# Engineering an antibody Fv against PPT2

The target is human lysosomal thioesterase PPT2.

Target sequence: SYKPVIVVHGLFDSSYSFRHLLEYINETHPGTVVTVLDLFDGRESLRPLWEQVQGFREAVVPIMAKAPQGVHLICYSQGGLVCRALLSVMDDHNVDSFISLSSPQMGQYGDTDYLKWLFPTSMRSNLYRICYSPWGQEFSICNYWHDPHHDDLYLNASSFLALINGERDHPNATVWRKNFLRVGHLVLIGGPDDGVITPWQSSFFGFYDANETVLEMEEQLVYLRDSFGLKTLLARGAIVRCPMAGISHTAWHSNRTLYETCIEPWLS

Starting heavy (HC) and light (LC) variable domains, each numbered sequentially: VH: QVQLVQSGAEVKKPGSSVKVSCKASGGTFSDYAISWVRQAPGQGLEYLGYIIPIFGTANYNEKFKGRVTITADKSTSTAYMELSSLRSEDTAVYYCARTDWEYSSGAFDIWGQGTMVTVSS VL: DVVMTQSPLSLPVTLGQPASISCRSSQSLVYSDGNTYLNWFQQRPGQSPRRLIYKVSNRDSGVPDRFSGSGSGTDFTLKISRVEAEDVGVYYCMQGTHWPYTFGQGTKLEIK

A model of the two together, with the target as the first chain:
């Protein structure tokens, strides 16, 4: 039989969005127990990410306990950051495949189409003023906002991303790295036509330098210093990169070719 | 230059609700935090919650969660606070305040004039 | 919640003399960015609160230099070097580091 699959959704999202993904899993892996966690839905997805991590942790513990052989995580968009933090804080997780489905793993620096429509003034050049403050860090989007033109503010004010990336000192950093390294595979999925994740290479741990030139994962300080285990995982052959063009942000979990190519092989 | 102008005083019965408005003029609105603070007669200040209008949702003091709703209308530069299931203990002056950003604080740099809400049977 | 404790709660002062108000927090108010979000407000009788001091020691625009703030970590002080009649009112400290943000009980300053 197949390992259970746990699905974690993204910003302004809910469990219904994954109905097609559930169909695909049922067709290729019949009998697989799939749980789409119905927590922090809609506007609740703006709650602080550490609060979300705690809530999702409480939900996954009994599922993992019933599956001593291990489980798989499929984590979409903002959910991929929740899942990565979860893997860092749980010293007893039994995750085999961590599948990150178009997640802003190195942060977000982009005006999305819907945000630009709502706020005609460019938001990405000004959002640092809100986000790099105690009151801004009470909202999830600010927890992973990463303005390459105000990197000092990011490094000092981020209450989430700078910590889980090991970009700012934390007493638990060594333990978090050890816990994260217990994962069997890290499967990174994303693509240039996503339209929301900016830069789209954030889904592969790439990100902008100060000139907005994308540096790939292997050029990032967090990789080079092996701050949370990326270099170690790559050396083990545990990192799978599965880029796919032609998929918009809301379509990653409803594209059969994407599923068959990037997800299905990792659901043992 | 920037002013916060609140709606007028209200007298309410227990069990009803009240909605207080706070209109910003003379400056930007949507990318500031707008906070709500109350003061019962002869008492100190109590924080209810705040909204950053560009995010469209509020952060609430847990003490009031379930009874208070804070919203914003970016097109009219107006924030609202609605308190439901009113009790006599909710009699207070309700202030809106703008949270000064990055360079100066987390502190309220501009306060509205206050709105007296009286809850009596 | 962070508890903010002011002392004294009532402060009668002779005109022209100094006044000092203490504010203590139950936790450090130093945020990860190195800033300490400790603020002081003045509420004159019948008026809205007014910001005096932000981030421990920075006077707001239009606040006389006889007002000063100091402190670090958990222990903070507002000083008025020479009290004037217009200084009558209630003074509040407030922390903006830890949600939910909280106020001290207030210190009522009055002229003897």
């Amino acid at each position: 039989s197949y390992k259970p699959v746990i699905v974690v959704h993204g910003l302004f999202d809910s469990s219904y969005s994954f109905r097609h993904l559930l169909e695909y899993i049922n067709e290729t892996h019949p009998g697989t127990v799939v749980t789409v966690l119905d927590l922090f839905d809609g506007r609740e997805s703006l709650r602080p990410l550490w609060e979300q991590v705690q809530g999702f942790r409480e939900a996954v513990v009994p599922i993992m306990a019933k599956a001593p052989q291990g489980v798989h995580l499929i984590c979409y968009s903002q959910g991929g950051l929740v899942c990565r933090a979860l893997l860092s804080v749980m010293d007893d997780h039994n995750v085999d495949s961590f599948i990150s489905l178009s997640s802003p793993q190195m942060g977000q620096y982009g005006d999305t189409d819907y945000l630009k429509w709502l706020f005609p003034t460019s938001m990405r050049s000004n959002l640092y003023r809100i986000c790099y403050s105690p009151w801004g860090q009470e909202f999830s989007i600010c927890n992973y906002w990463h303005d390459p033109h105000h990197d000092d503010l990011y490094l000092n004010a981020s209450s989430f991303l700078a910590l889980i990336n090991g970009e700012r000192d934390h007493p638990n950093a060594t333990v978090w790295r050890k816990n994260f390294l217990r994962v069997g595979h890290l499967v990174l999925i994303g693509g240039p036509d996503d339209g929301v994740i900016t830069p789209w290479q954030s889904s592969f741990f790439g990100f902008y330098d100060a000139n907005e030139t994308v540096l790939e994962m292997e050029e990032q300080l967090v990789y080079l210093r092996d701050s949370f285990g990326l270099k170690t995982l790559l050396a083990r052959g545990a990192i799978v990169r599965c880029p796919m063009a032609g998929i918009s942000h809301t379509a990653w979990h409803s594209n059969r070719t994407l599923y068959e190519t990037c997800i299905e092989p990792w659901l043992s | 230059q920037v002013q916060l102008v609140q709606s007028g005083a209200e007298v309410k019965k227990p069990g009803s609700s009240v909605k207080v408005s706070c209109k910003a003029s003379g400056g930007t609105f949507s990318d500031y935090a707008i906070s709500w603070v109350r003061q019962a007669p002869g008492q100190g200040l109590e924080y209810l919650g705040y909204i950053i209008p560009i995010f469209g949702t509020a952060n609430y003091n847990e003490k009031f969660k379930g009874r208070v709703t804070i919203t914003a209308d970016k097109s009219t530069s107006t924030a609202y606070m609605e308190l439901s299931s009113l009790r006599s203990e909710d009699t207070a002056v309700y202030y809106c305040a703008r949270t000064d950003w990055e360079y100066s604080s987390g502190a309220f740099d501009i306060w509205g004039q206050g709105t007296m809400v009286t809850v009596s049977s | 919640d962070v508890v903010m404790t002011q002392s004294p709660l009532s402060l009668p002062v002779t005109l022209g003399q100094p006044a000092s108000i203490s504010c203590r927090s139950s936790q450090s108010l130093v945020y990860s960015d190195g800033n300490t979000y400790l603020n002081w407000f003045q509420q004159r009788p019948g008026q809205s609160p007014r910001r005096l001091i932000y981030k421990v020691s920075n006077r707001d625009s239009g606040v006389p230099d006889r007002f000063s703030g100091s402190g670090s970590g958990t222990d903070f002080t507002l000083k008025i070097s020479r009290v004037e009649a217009e200084d009558v009112g209630v003074y509040y400290c407030m922390q903006g580091t830890h949600w939910p943000y909280t106020f001290g009980q207030g210190t009522k300053l009055e002229i003897k």

All structures and binding outcomes here are computer predictions, not measurements.

## HC T99→V

This CDR-H3 change is expected to leave affinity about the same as that of the starting design, the first baseline. Threonine rests against target W135, whereas the similarly sized valine makes no lasting contact. Nearby contacts shift in both directions, and the change is not kept.

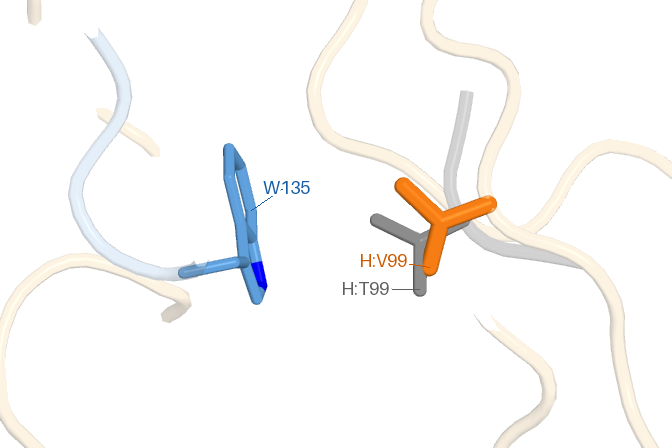
HC T99→V beside target W135, with the old side chain gray, the new one orange and the target blue. Throughout, dashed lines are the polar contacts of just the one model drawn; the text goes by what most predictions agree on, which may be fewer bonds.

## HC E102→D + LC Y31→W

Predicted affinity hardly moves, so the baseline stands. In CDR-L1, tryptophan reaches two further target residues, Y132 and Q137, but gives up tyrosine's hydrogen bond to the target A157 backbone, possibly an even trade. Shortening HC E102 removes only a glancing contact with target R129.

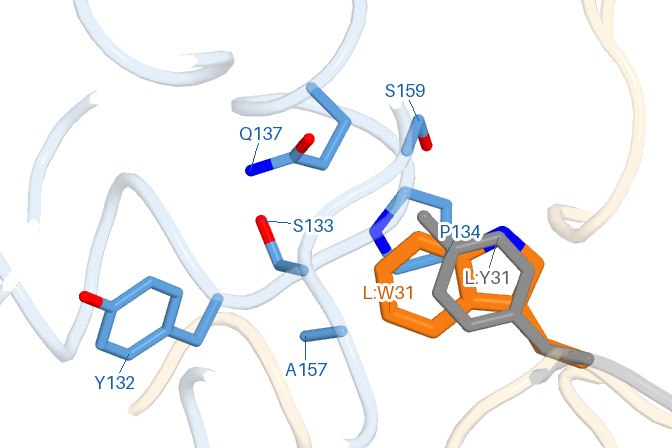
LC Y31→W with target Y132, S133, P134, Q137 and A157.

## HC I52→M + LC W99→Y

This pair is expected to reduce affinity and is dropped. In CDR-H2, methionine keeps the contacts with target I130 and F139 and adds G136, while LC Y99 still lies against target E138. However, HC I54 and F55 lose some hydrophobic contacts, and HC N59 loses its hydrogen bond to target E138. These losses may outweigh the contacts gained.

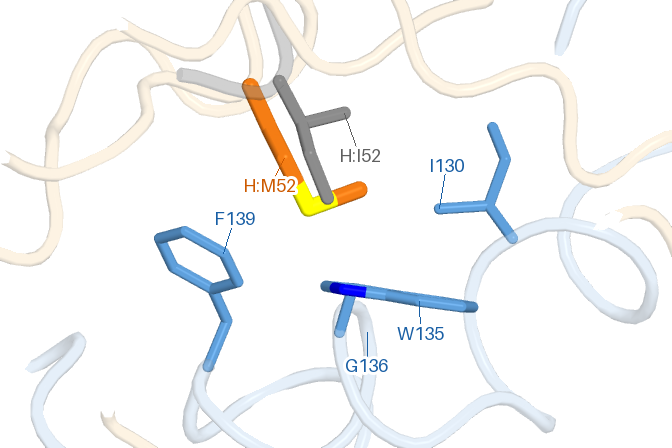
HC I52→M with target I130, W135, G136 and F139.

## HC W101→F + HC G106→Y

Together, these CDR-H3 changes are expected to enhance affinity, and the mutant becomes the baseline. Phenylalanine retains tryptophan's contacts with target R129 and I130 and adds S133 and W135. Where glycine only grazes target W135, tyrosine lies against S133 and W135 and hydrogen-bonds to the R129 backbone. The two rings appear to cover this patch more fully, though their contributions cannot be separated.

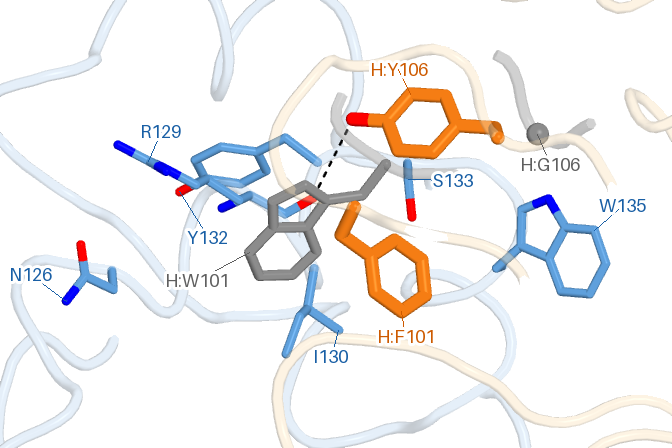
HC W101→F + HC G106→Y with target R129, I130, S133 and W135.

## LC S32→R

No appreciable affinity shift is predicted, and serine stays. Arginine exchanges a hydrogen bond to the target N156 backbone for one to A157 and spreads over N156, A157 and S159. Its positive charge approaches target R168, and neighboring CDR-L1 contacts are lost, which may cancel the benefit.

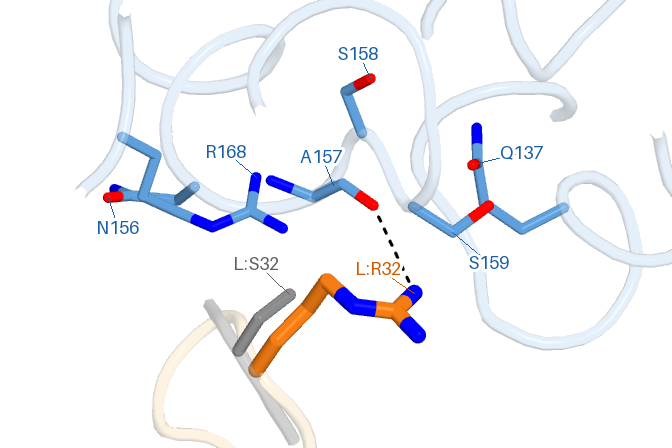
LC S32→R with target N156, A157, S159 and R168.

## HC F101→W + HC S105→Y + HC Y106→G

This mutant is expected to reduce affinity sharply and is discarded. HC Y105 meets target S133 and P134, where serine has no stable contact. Yet HC W101 misses target S133, and HC G106 forfeits both the ring's packing and the bond to target R129. In this combination, a tyrosine one position earlier seems a poor substitute.

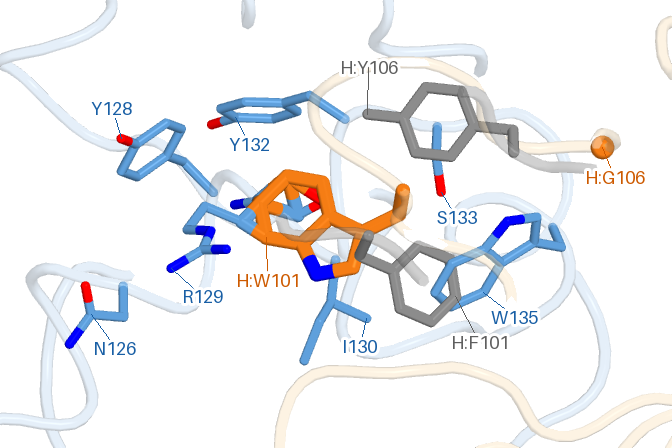
HC F101→W + HC Y106→G with target R129, I130, S133 and W135.

## HC F101→W + HC Y106→G + LC S32→D

A large reduction in affinity is expected, so the baseline is retained. The modelled binding arrangement is too uncertain for new contacts to explain the result. Removing the HC F101 and Y106 pair from target W135 is a plausible cause, but the aspartate may also contribute.

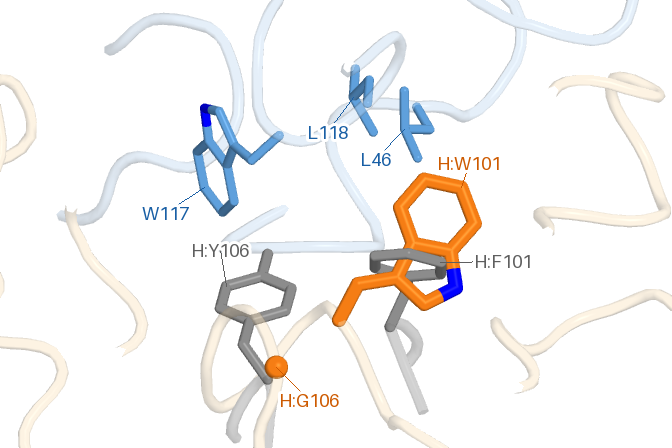
HC F101→W + HC Y106→G, with the old binder overlaid on the new pose, near target L46, W117 and L118.

## HC F108→M + LC Y31→W + LC Y101→R

The combination is expected to enhance affinity, and all three changes enter the baseline. In CDR-L3, arginine gives up tyrosine's hydrogen bonds to the backbone of target P134 and W135, but stays against W135 and forms a salt bridge with E138. HC Y50 also gains a hydrogen bond to that acidic side chain. LC W31 adds target Y132 and Q137, while HC M108 loses phenylalanine's contact with target W135.

Charge pairing is an attractive explanation, especially as LC W31 appears earlier in a neutral mutant, but no mutant tests the arginine alone.

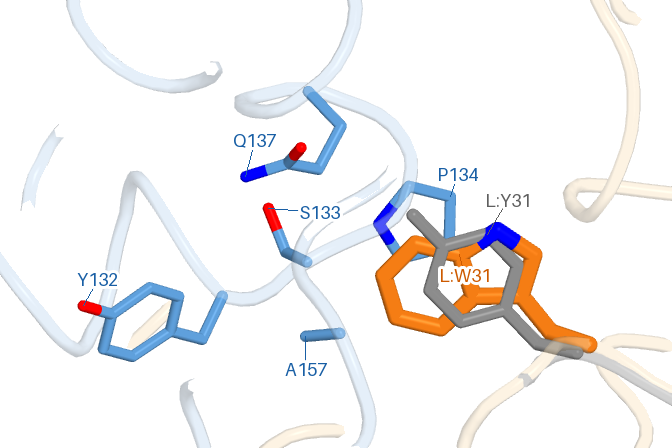
LC Y31→W with target Y132, S133, P134, Q137 and A157.

## HC G56→E

Affinity is expected to stay level, and glycine remains. This CDR-H2 glutamate replaces a backbone hydrogen bond to target R43 with a salt bridge. Pairing charges means stripping water from them, a cost that may offset the attraction here.

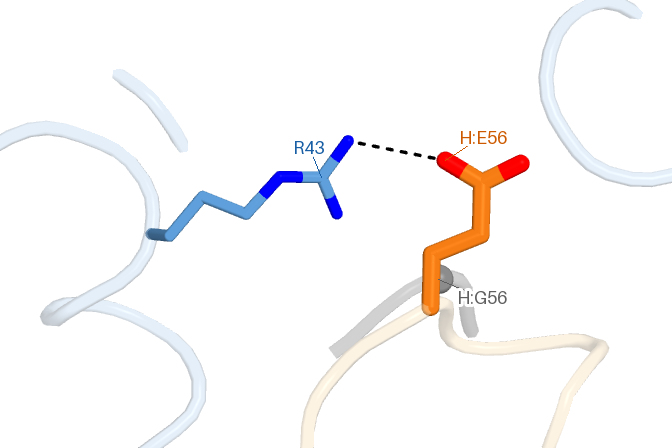
HC G56→E beside target R43.

## HC G27→Y + LC S32→R

Reduced affinity is expected, and neither change is adopted. HC position 27, in CDR-H1, has no persistent target contact with either residue, while LC R32 again sits near target R168. Elsewhere, HC F55 loses target I141 and HC F101 loses target R129, although HC E102 gains a salt bridge to it. Replacing the flexible glycine might disturb the loops, but the contacts do not settle the cause.

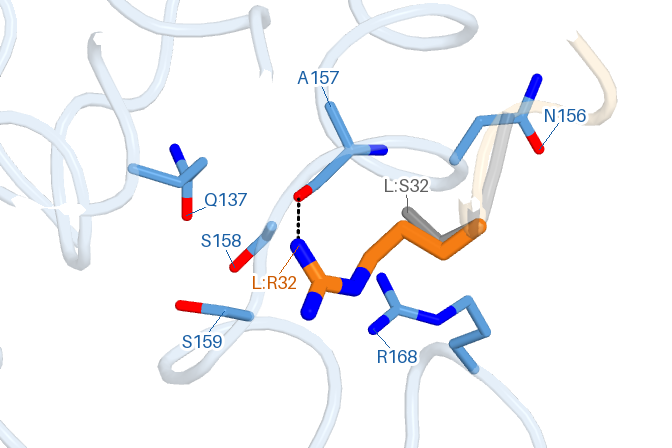
LC S32→R near target N156, A157, S159 and R168.

## HC T57→A + LC S32→R

This mutant is expected to reduce affinity, though with some doubt, and is set aside. In CDR-H2, the smaller alanine keeps target F139 but loses L46. LC R32 bonds to the target A157 backbone as before, while HC F55 parts from target I141 and LC W99 from target E138. Thinner packing could account for a decline.

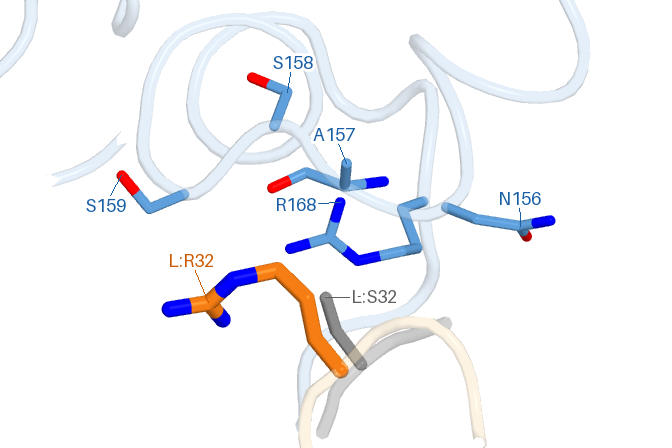
LC S32→R beside target N156 through S159 and R168.

## HC E62→D + HC A107→G + LC S32→R

The prediction is for essentially unchanged affinity, leaving the baseline in place. HC framework position 62 has no regular target contact before or after, and HC G107 gains only a brush with target W135. LC R32 repeats its hydrogen-bond exchange. Such peripheral differences fit a neutral result.

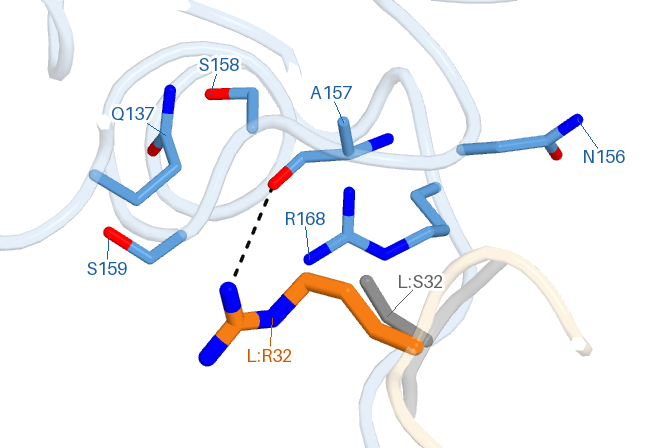
LC S32→R with target Q137, A157, S159 and R168.

## HC T57→A + LC S32→R + LC N58→D

Expected affinity is comparable to the baseline's, and the mutant is not carried forward. Here HC A57 holds both target L46 and F139, and LC R32 takes its usual place beside target A157. Only LC N58→D separates this mutant from the probably unfavorable pair above. That CDR-L2 position does not engage the target, so any influence is presumably indirect.

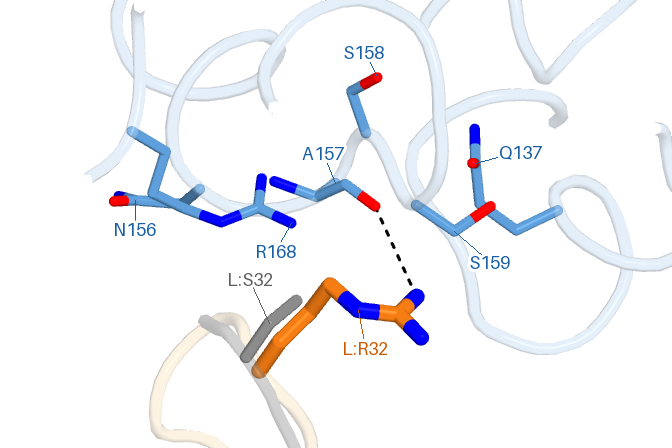
LC S32→R alongside target N156, A157, S159 and R168.

## HC T57→G + HC T99→V + LC S32→R + LC N58→D

These changes are expected to enhance affinity slightly, and all are kept. HC G57 trades threonine's packing for faint contacts with target R43, L46 and F139. HC V99 now preserves the contact with target W135, offering a fully nonpolar surface. LC R32 again covers target N156, A157 and S159, and LC D58 stays out of contact. The contacts do not single out a source for the small gain.

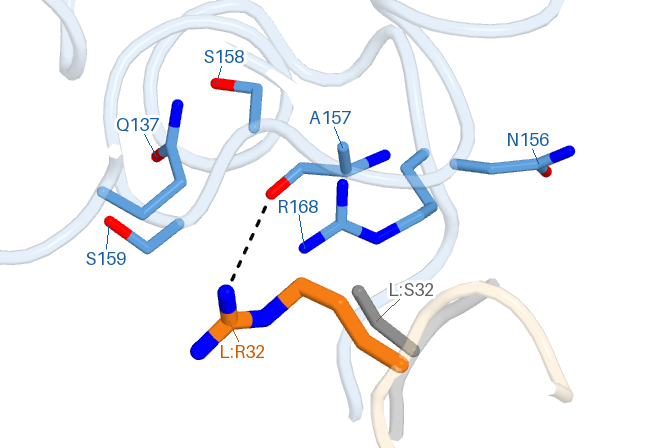
LC S32→R shown with target N156, A157, S159 and R168.

## The resulting design

This last mutant is the best overall and is expected to enhance affinity greatly over the start. It carries HC T57→G + T99→V + W101→F + G106→Y + F108→M and LC Y31→W + S32→R + N58→D + Y101→R.

Final sequence: VH: QVQLVQSGAEVKKPGSSVKVSCKASGGTFSDYAISWVRQAPGQGLEYLGYIIPIFGGANYNEKFKGRVTITADKSTSTAYMELSSLRSEDTAVYYCARVDFEYSSYAMDIWGQGTMVTVSS VL: DVVMTQSPLSLPVTLGQPASISCRSSQSLVWRDGNTYLNWFQQRPGQSPRRLIYKVSDRDSGVPDRFSGSGSGTDFTLKISRVEAEDVGVYYCMQGTHWPRTFGQGTKLEIK

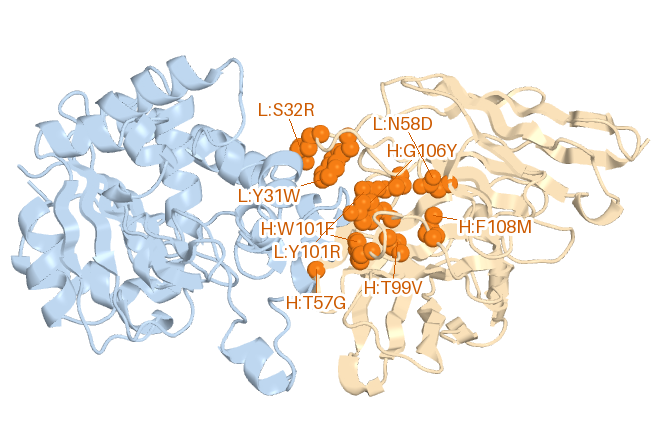
The whole final complex, with PPT2 pale blue, the Fv pale orange and side chains that differ from the start as orange spheres.

## What PPT2 asks of a binder

The predictions favor aromatic coverage of the target from R129 to W135. The best-supported feature is HC F101 paired with HC Y106, which offers both a ring and a hydrogen bond to the target backbone. HC Y47, Y50 and V99 also surround target W135, while LC W31 and Y37 meet target P134. Hydrophobic HC I52 and F55 cover the adjoining target patch at I130 and F139.

Opposite charges appear to suit two sites: LC R101 at target E138, and HC E102 at target R129. Still, the salt bridge from HC E56 brings no predicted gain, nor does LC R32 alone near positive target R168.

Above all, the predictions argue against returning HC 101 and 106 to tryptophan and glycine. They also disfavor HC I52→M + LC W99→Y and HC G27→Y + LC S32→R, at least as combinations.